Target, a bacterial Cupin 2 conserved barrel domain protein: MTQESPQRPAQCAHISLSRARKALTEVTNGDISQRFATLFEHGTLKVELYEPVKADYQTPHRQDEAYIIIDGTGIFEMADERVPFAPGDFLFVAAGVPHRFTQFGESMTTWVIFYGPDGGEAA

Starting antibody Fv: VH: EVQLVQSGAEVKKPGASVKVSCKASGYTATGYIIHWVRQAPGQGLEWIGGIFPLRRTIKYRQKFQGRVTMTADTSTSTVYMELSSLRSEDTAVYYCARVEIYYDPSGYLLRRYVWGQGTLVTVSS VL: DVQVTQSPSSLSASVGDRVTITCRSSQSPYIDGYIVEISWYLHKPGKAPQLLIYEESKRFSGVPDRFSGSGSGTDFTLTISSLQPEDFATYYCMQKYFGERTFGQGTKVEIK

Predicted starting complex, target first:
Amino acid sequence: MTQESPQRPAQCAHISLSRARKALTEVTNGDISQRFATLFEHGTLKVELYEPVKADYQTPHRQDEAYIIIDGTGIFEMADERVPFAPGDFLFVAAGVPHRFTQFGESMTTWVIFYGPDGGEAA
Amino acid sequence: EVQLVQSGAEVKKPGASVKVSCKASGYTATGYIIHWVRQAPGQGLEWIGGIFPLRRTIKYRQKFQGRVTMTADTSTSTVYMELSSLRSEDTAVYYCARVEIYYDPSGYLLRRYVWGQGTLVTVSS
Amino acid sequence: DVQVTQSPSSLSASVGDRVTITCRSSQSPYIDGYIVEISWYLHKPGKAPQLLIYEESKRFSGVPDRFSGSGSGTDFTLTISSLQPEDFATYYCMQKYFGERTFGQGTKVEIK
Repeated sequence: MTQESPQRPAQCAHISLSRARKALTEVTNGDISQRFATLFEHGTLKVELYEPVKADYQTPHRQDEAYIIIDGTGIFEMADERVPFAPGDFLFVAAGVPHRFTQFGESMTTWVIFYGPDGGEAA
Repeated sequence: EVQLVQSGAEVKKPGASVKVSCKASGYTATGYIIHWVRQAPGQGLEWIGGIFPLRRTIKYRQKFQGRVTMTADTSTSTVYMELSSLRSEDTAVYYCARVEIYYDPSGYLLRRYVWGQGTLVTVSS
Repeated sequence: DVQVTQSPSSLSASVGDRVTITCRSSQSPYIDGYIVEISWYLHKPGKAPQLLIYEESKRFSGVPDRFSGSGSGTDFTLTISSLQPEDFATYYCMQKYFGERTFGQGTKVEIK
């Protein structure tokens, strides 16, 4: 196996939603009280599937993060702003910004993408 | 207990600029927003804009776009609001308001509101 | 441009009276998917404004339970169930929409 240099393209990946949901089920082992599964990592990039049930208990993250909503509707709180969310929506949260999904009924499902350095990208 | 202390009253001529400071004292959370609100004599409250110093994200009311600049010095816990091209109608008491946002132990977002004492800016020829 | 209209602009009342102040948003509460949020403030001359109600009906910490907020659509109300001497002040609604904040023109509550 040839050693890849820093100039080579990153490896490609494909993770279907169905595989992501399966991984989530296996990680929780039937416990749905707080559910996320890490599906892909590359350098600082980390991709999860996240499915809070009843409430979102997360805390501020050290990296910048993005959400791509898969299922559910409700309210996303970020800093002192509140915005509605729906499937297909993109949400961005800078590192350290307080945020929370709320008012989503029984559950919601989203891709979560963390990237960049601790404390987030410089402006 | 958090207190906000603003800089002292200022008298300016039309066309000048004014820079008002807002300093937090006491223990504070790092996730906070500073809003600026003013009240002209005989008038109601008017929001000018806000800054989230941690990420330096800023929003100005459209009316003030191009005349207002908000900055933060996190090392001194101080936020500044500068208003340029002053007119007589900019005479007002200027307030800073701090919104601290934090998680309680159960993960809910809680908010704490603190206001500065106000800074009178008088614009007269 | 988003406007918020308060009614009345002033009123006279006695201690113990029930007081109702209304606030109407010019912005439909649902267009393009953004939320209209209403807060209520108390303001006395020489003092900083004081938050009373946020998110339409939630009482801020330390605010007496005689203050209540309600509303739906574009119409919102602050109610003081039994006016106290310290409640004579000017009251403002503030609309938060799309990151912008707009105060109503104020309602002065004066002693009769």

The site spans the target's I75–P84 stretch, where a loop at A79 and D80 joins two strands, the A94–R100 segment, and the D56–P60 loop. In the starting design, VH covers the surface around target P98, VL lies along target R82–P84, and the chains meet at target D80. Binder residues carry a VH or VL label and are numbered sequentially along each chain, not by an antibody scheme. All structures and outcomes here are computed predictions, untested by experiment. Each mutant is made from, and compared with, the incumbent, the best design up to that point.

In this model, VH R111N appears to leave the binder far worse at binding the target. The CDR-H3 arginine only grazes target E77, A79 and D80, yet the asparagine mutant cannot be placed reliably on the target. Such light contacts do not explain the size of the loss, though a long, positive side chain may be valuable beside these acidic residues. The starting design remains the incumbent.

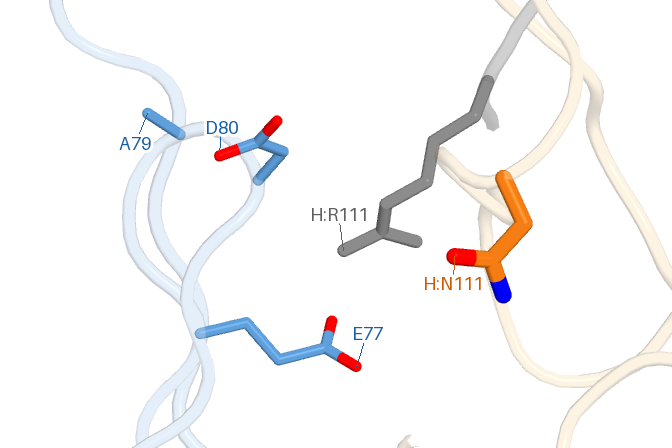
VH R111N laid onto the incumbent's pose, with the old side chain in gray, the new one in orange, and target E77, A79 and D80 in blue. In every panel, a dashed line is a polar contact in that particular model; the discussion ignores those that don't recur across predictions.

For binding to the target, VL F98R is predicted to be roughly neutral. Neither side chain keeps a lasting contact from this CDR-L3 position. Elsewhere, VL K96 gains a salt bridge to target D80 while VH R55 loses one to target D64, shifts that may offset each other. The replacement is not kept.

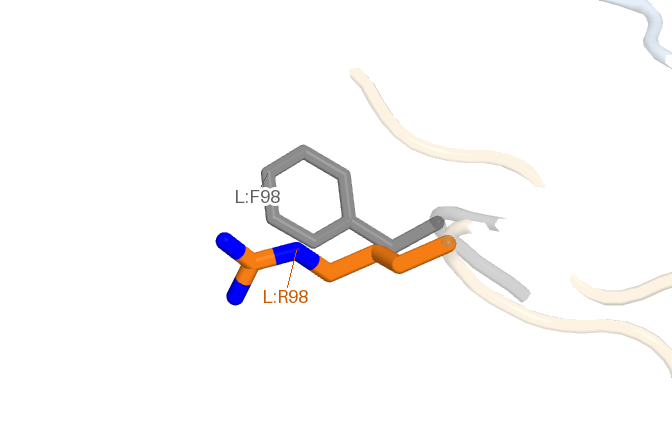
VL F98R, with no target residue close enough to be drawn.

The computed binding outlook for VH Y103V with VH L109Q is strongly negative. In the incumbent's CDR-H3, the tyrosine rests against target T59, P60 and P98 and hydrogen-bonds to the backbone of target H99, while the leucine covers target E77, H99 and R100. The mutant has no dependable bound structure. Valine lacks the ring and hydroxyl, and glutamine makes a nonpolar contact surface polar, so either could be responsible. Both are dropped.

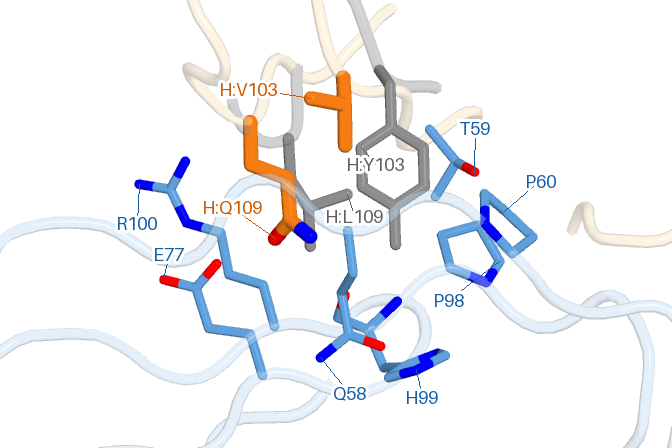
VH Y103V and VH L109Q with target Q58, T59, P60, E77, P98, H99 and R100.

VH G31T with VH S106R appears, in the model, to make the binder better at binding the target. The CDR-H1 glycine has no stable contact, whereas threonine reaches the ring of target P98. In CDR-H3, serine brushes target Y57, and arginine only brushes target Y57 and R100. The new packing against proline is the likelier cause, although this pair does not separate the two. Both replacements enter the incumbent.

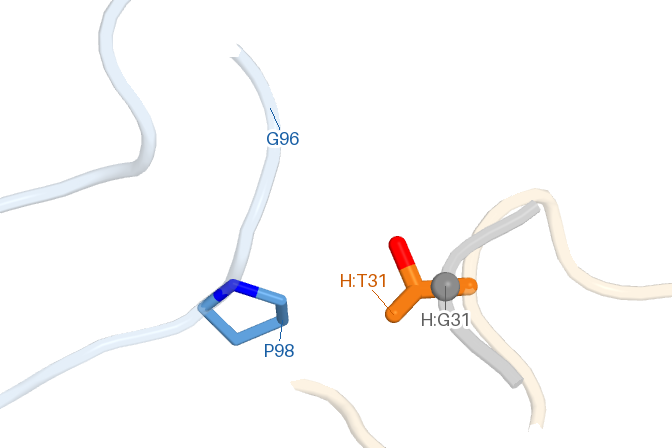
VH G31T with target G96 and P98.

VL F98R combined with VL G99L is predicted to benefit binding. This time the arginine lies against target E81 and forms a salt bridge with it, while leucine, like the glycine before it, only skims that residue. VL Y34 gains packing on target M78 and E81, VH F52 moves from target V97 to A79, and VH H35 loses its hydrogen bond to target D80. Since VL F98R alone is neutral in the starting design, replacing the flexible glycine may help aim the arginine, though the VH background also differs. This mutant becomes the incumbent.

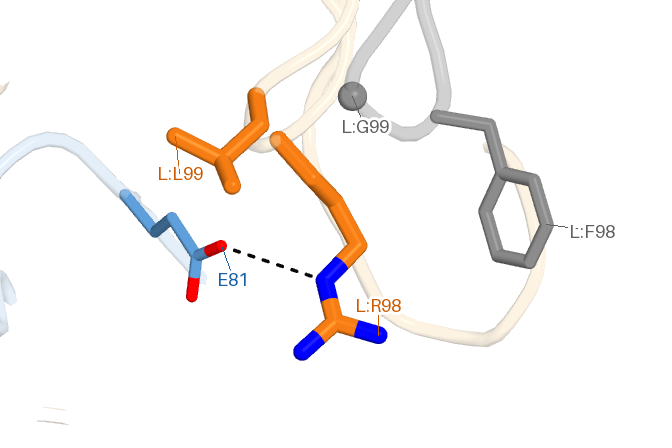
VL F98R and VL G99L beside target E81, with the old binder laid onto the new pose.

For VH I101T with VL R98K, the predicted binding outlook is sharply negative. The CDR-H3 isoleucine touches target A79, D80 and P98, and the smaller, more polar threonine loses the D80 contact. Lysine keeps the positive charge of VL R98 but gives up its packing and salt bridge with target E81, suggesting that reach and shape matter as well as charge. The loss cannot be assigned to either replacement, and the incumbent stands.

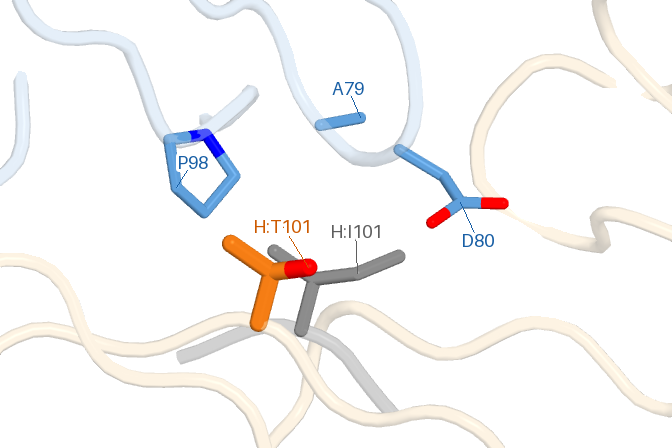
VH I101T with target A79, D80 and P98.

In this model, VH F52M with VL R98Y appears to leave the binder worse at binding the target. In CDR-H2, methionine meets target A79 as phenylalanine does. Tyrosine still lies against target E81 but cannot form the salt bridge. Nearby, VH R111 loses a hydrogen bond to the backbone of target A79, and VL Y34 leaves target M78. The missing charge pair is a plausible cause, though not an isolated one. Neither replacement is kept.

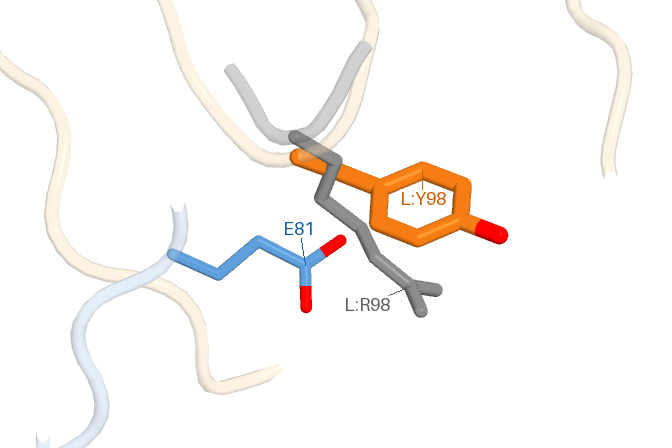
VL R98Y with target E81.

For binding to the target, VH L54N with VL Y34T is predicted to be highly detrimental. The CDR-H2 leucine sits on target V97 in the incumbent, and the CDR-L1 tyrosine spreads over target M78, E81 and V83. The mutant's placement is too uncertain to read new contacts. Small polar side chains probably cover these largely nonpolar patches poorly, but their separate costs are unknown. The incumbent is unchanged.

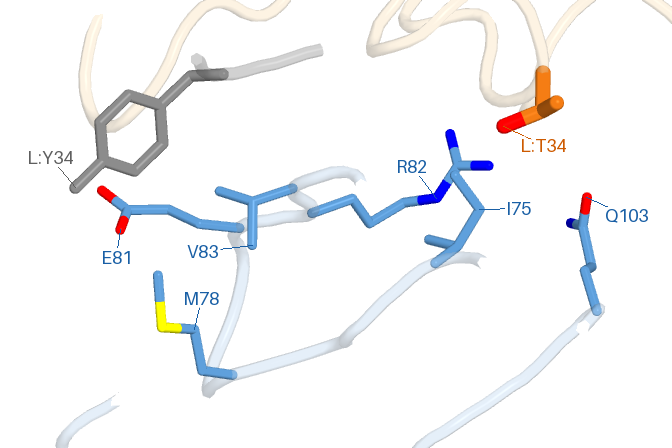
VL Y34T laid onto the incumbent's pose, with target I75, M78, E81, R82, V83 and Q103.

VH R111S with VL G33E has a strongly negative binding outlook in the model. VH R111 now forms a salt bridge with target D80 as well as its hydrogen bond to the backbone of target A79. Serine touches and hydrogen-bonds to target D80, but offers no charge. The CDR-L1 glycine lies lightly against target R82–P84, where glutamate finds no lasting partner. The binder also shifts, taking VH Y103 off target T59 and P60. The result fits a need for arginine at VH 111, although the glutamate may contribute. Both are discarded.

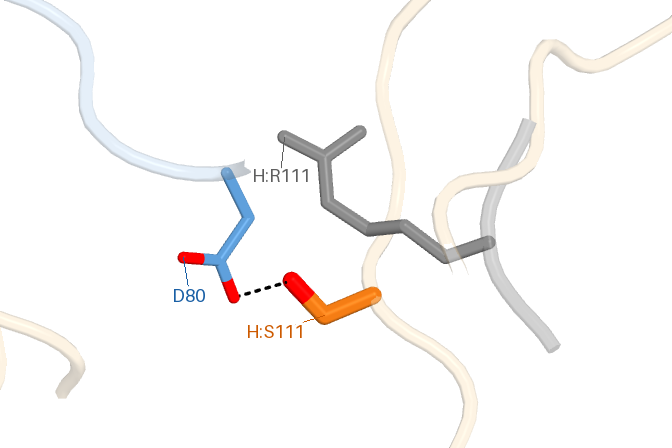
VH R111S beside target D80, with the old binder laid onto the new pose.

VH R55L, as modelled, appears to leave the binder better at binding the target. This CDR-H2 arginine pairs with target D64 in the starting design, but in the incumbent it merely grazes target V97. Leucine packs against that valine, alongside VH L54. A nonpolar side chain presumably suits this spot better than a charge without a partner. The replacement joins the incumbent.

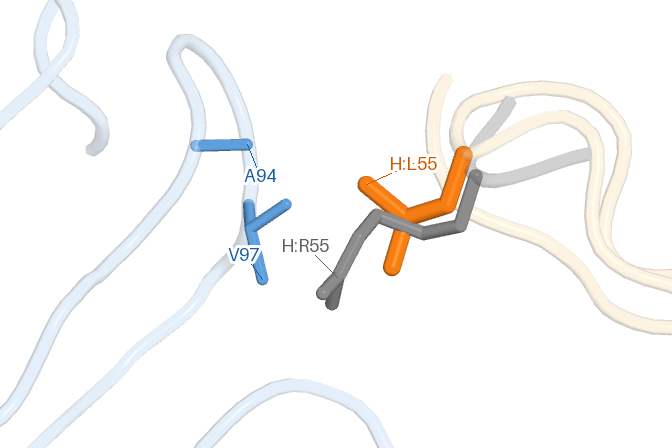
VH R55L with target A94 and V97.

The reversion VH R106S is expected to be about neutral for binding. Arginine makes only glancing contact with target Y57, and serine with target Y57 and R100. This suggests that VH G31T supplies the gain in the earlier pair, although the background has since changed. The incumbent keeps its arginine.

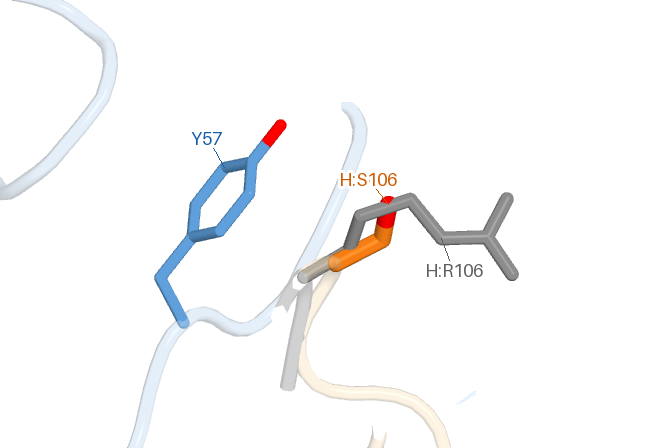
VH R106S with target Y57.

The modelled binding outlook for VH R106G is likely neutral. Glycine stays at the fringe of target Y57, just as arginine does. Removing the side chain entirely makes little difference, so it probably contributes little to the interface. The incumbent stays as it is.

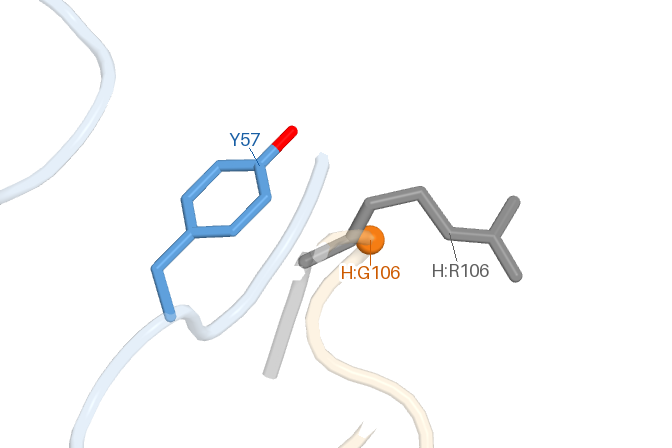
VH R106G with target Y57.

In this model, VH I101S appears to make the binder worse at binding the target. Serine keeps the contact with target A79 but loses isoleucine's packing on target D80 and P98. The backbone hydrogen bond from VH G107 to target R100 also disappears. As a single replacement, this points to a need for nonpolar bulk at VH 101, in line with the earlier threonine mutant. Isoleucine is retained.

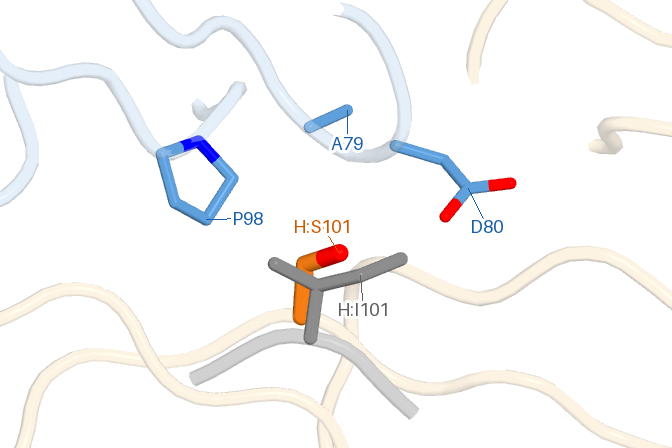
VH I101S with target A79, D80 and P98.

VH T31L together with VL E55N is computed to be very detrimental to binding. Leucine keeps threonine's contact with target P98 and adds target A79, but VH I101 loses both, as though crowded out. In CDR-L2, asparagine removes a negative charge near target E77, yet also gives up glutamate's salt bridge and packing with target R82. Either disturbance could account for the result, and neither replacement is carried forward.

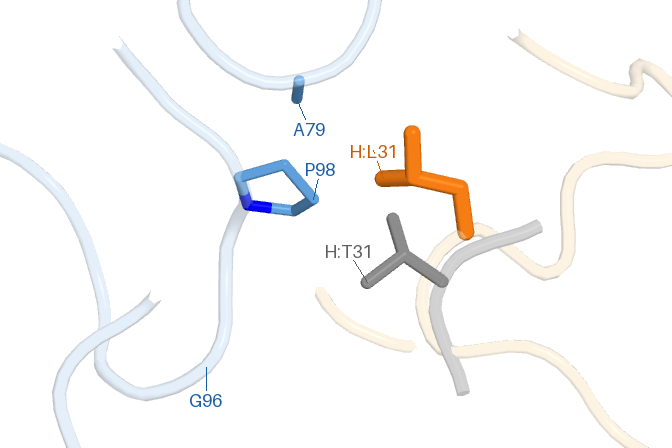
VH T31L with target A79, G96 and P98.

For VH R106D, the predicted binding outlook is likely neutral. Arginine skims target Y57, and aspartate skims target Y57 and R100 without forming a salt bridge. Tolerance of a charge reversal, as well as of serine and glycine, suggests a peripheral position. The incumbent holds.

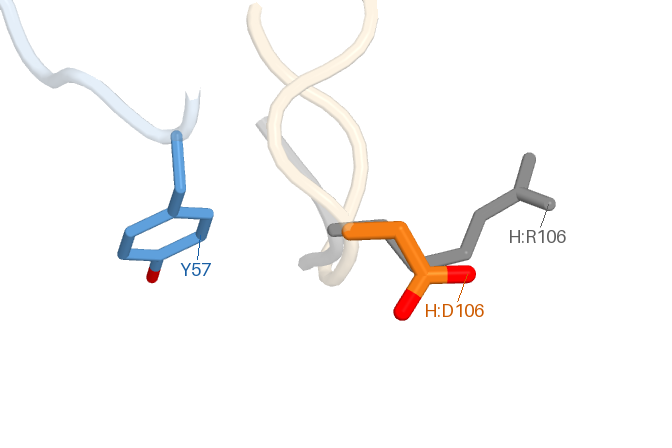
VH R106D with target Y57.

VL E55W with VL K96N appears in the model to leave the binder much worse at binding the target. Tryptophan still rests on target R82 but cannot replace glutamate's salt bridge. In CDR-L3, lysine holds target D80 through packing, a salt bridge and a hydrogen bond to its backbone, and asparagine keeps none of these. VH R111 gains contacts with target D80, apparently without compensating. Lost charge pairing is the likely explanation, with each replacement's share unresolved. Both are rejected.

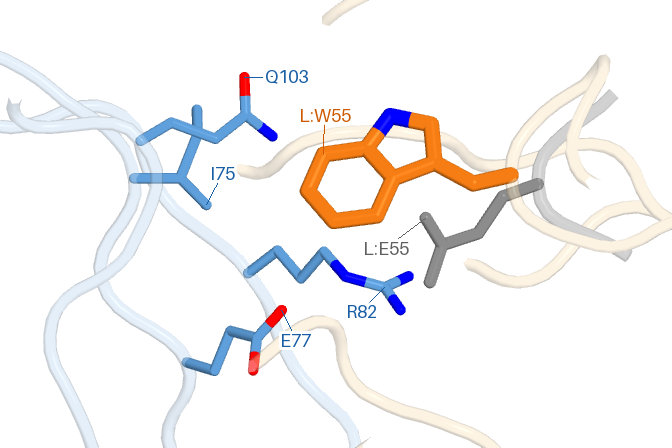
VL E55W with target I75, E77, R82 and Q103.

For binding to the target, VH L109S with VL I35V is predicted to be severely detrimental. Serine touches only target R100, losing leucine's contacts with target E77, P98 and H99. In CDR-L1, valine preserves the packing and backbone-to-backbone hydrogen bond with target R82, but lacks isoleucine's contacts with target I75, V83 and P84. Both replacements shorten a well-packed side chain, and either or both may cause the loss. Neither is kept.

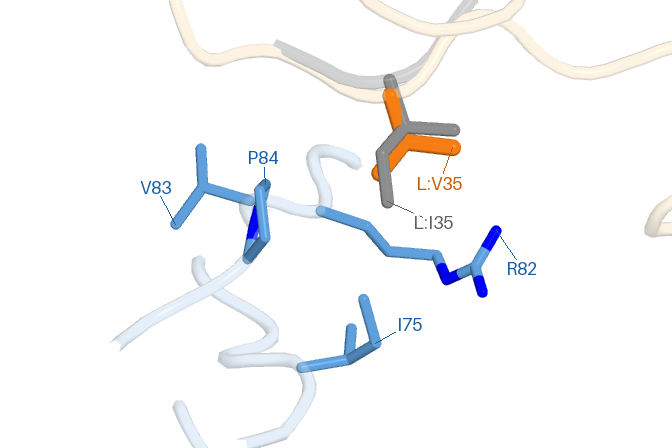
VL I35V with target I75, R82, V83 and P84.

The best design overall carries VH G31T, VH R55L, VH S106R, VL F98R and VL G99L. It is predicted to bind far better than the starting design, and its interface is modelled with confidence.

Its sequence: VH: EVQLVQSGAEVKKPGASVKVSCKASGYTATTYIIHWVRQAPGQGLEWIGGIFPLLRTIKYRQKFQGRVTMTADTSTSTVYMELSSLRSEDTAVYYCARVEIYYDPRGYLLRRYVWGQGTLVTVSS VL: DVQVTQSPSSLSASVGDRVTITCRSSQSPYIDGYIVEISWYLHKPGKAPQLLIYEESKRFSGVPDRFSGSGSGTDFTLTISSLQPEDFATYYCMQKYRLERTFGQGTKVEIK

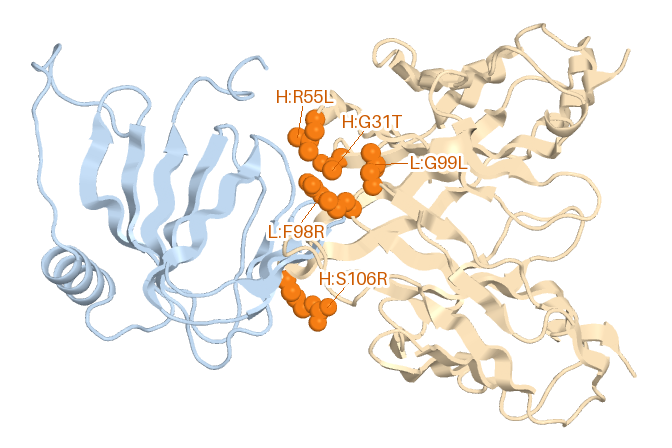
The whole final complex, with the target in pale blue, the binder in pale orange, and side chains that differ from the start as orange spheres.

The predictions favor a binder that matches the charges of target D80, E81 and R82. VH R111, VL K96 and VL R101 pair with the aspartate, VL R98 with the glutamate, and VL E37 and VL E55 with the arginine. Arginine at VH 111 has the most direct support, while arginine at VL 98 is favored in the company of VL L99.

Around those charges, the predictions favor close nonpolar packing. Target P98 is surrounded by isoleucine at VH 101, tyrosine at VH 103, leucine at VH 109 and a compact threonine at VH 31. Leucines at VH 54 and 55 cover target V97, and VL Y34 and VL I35 cover the strands bearing target I75, M78 and V83. VH 106 accepts every side chain tried.

The changes to avoid are those that remove these salt bridges or put shorter or more polar residues at the large packing positions. Even conservative replacements such as VL R98K and VL I35V, and extra bulk at VH 31, deserve caution, though their poor predictions come only from paired replacements.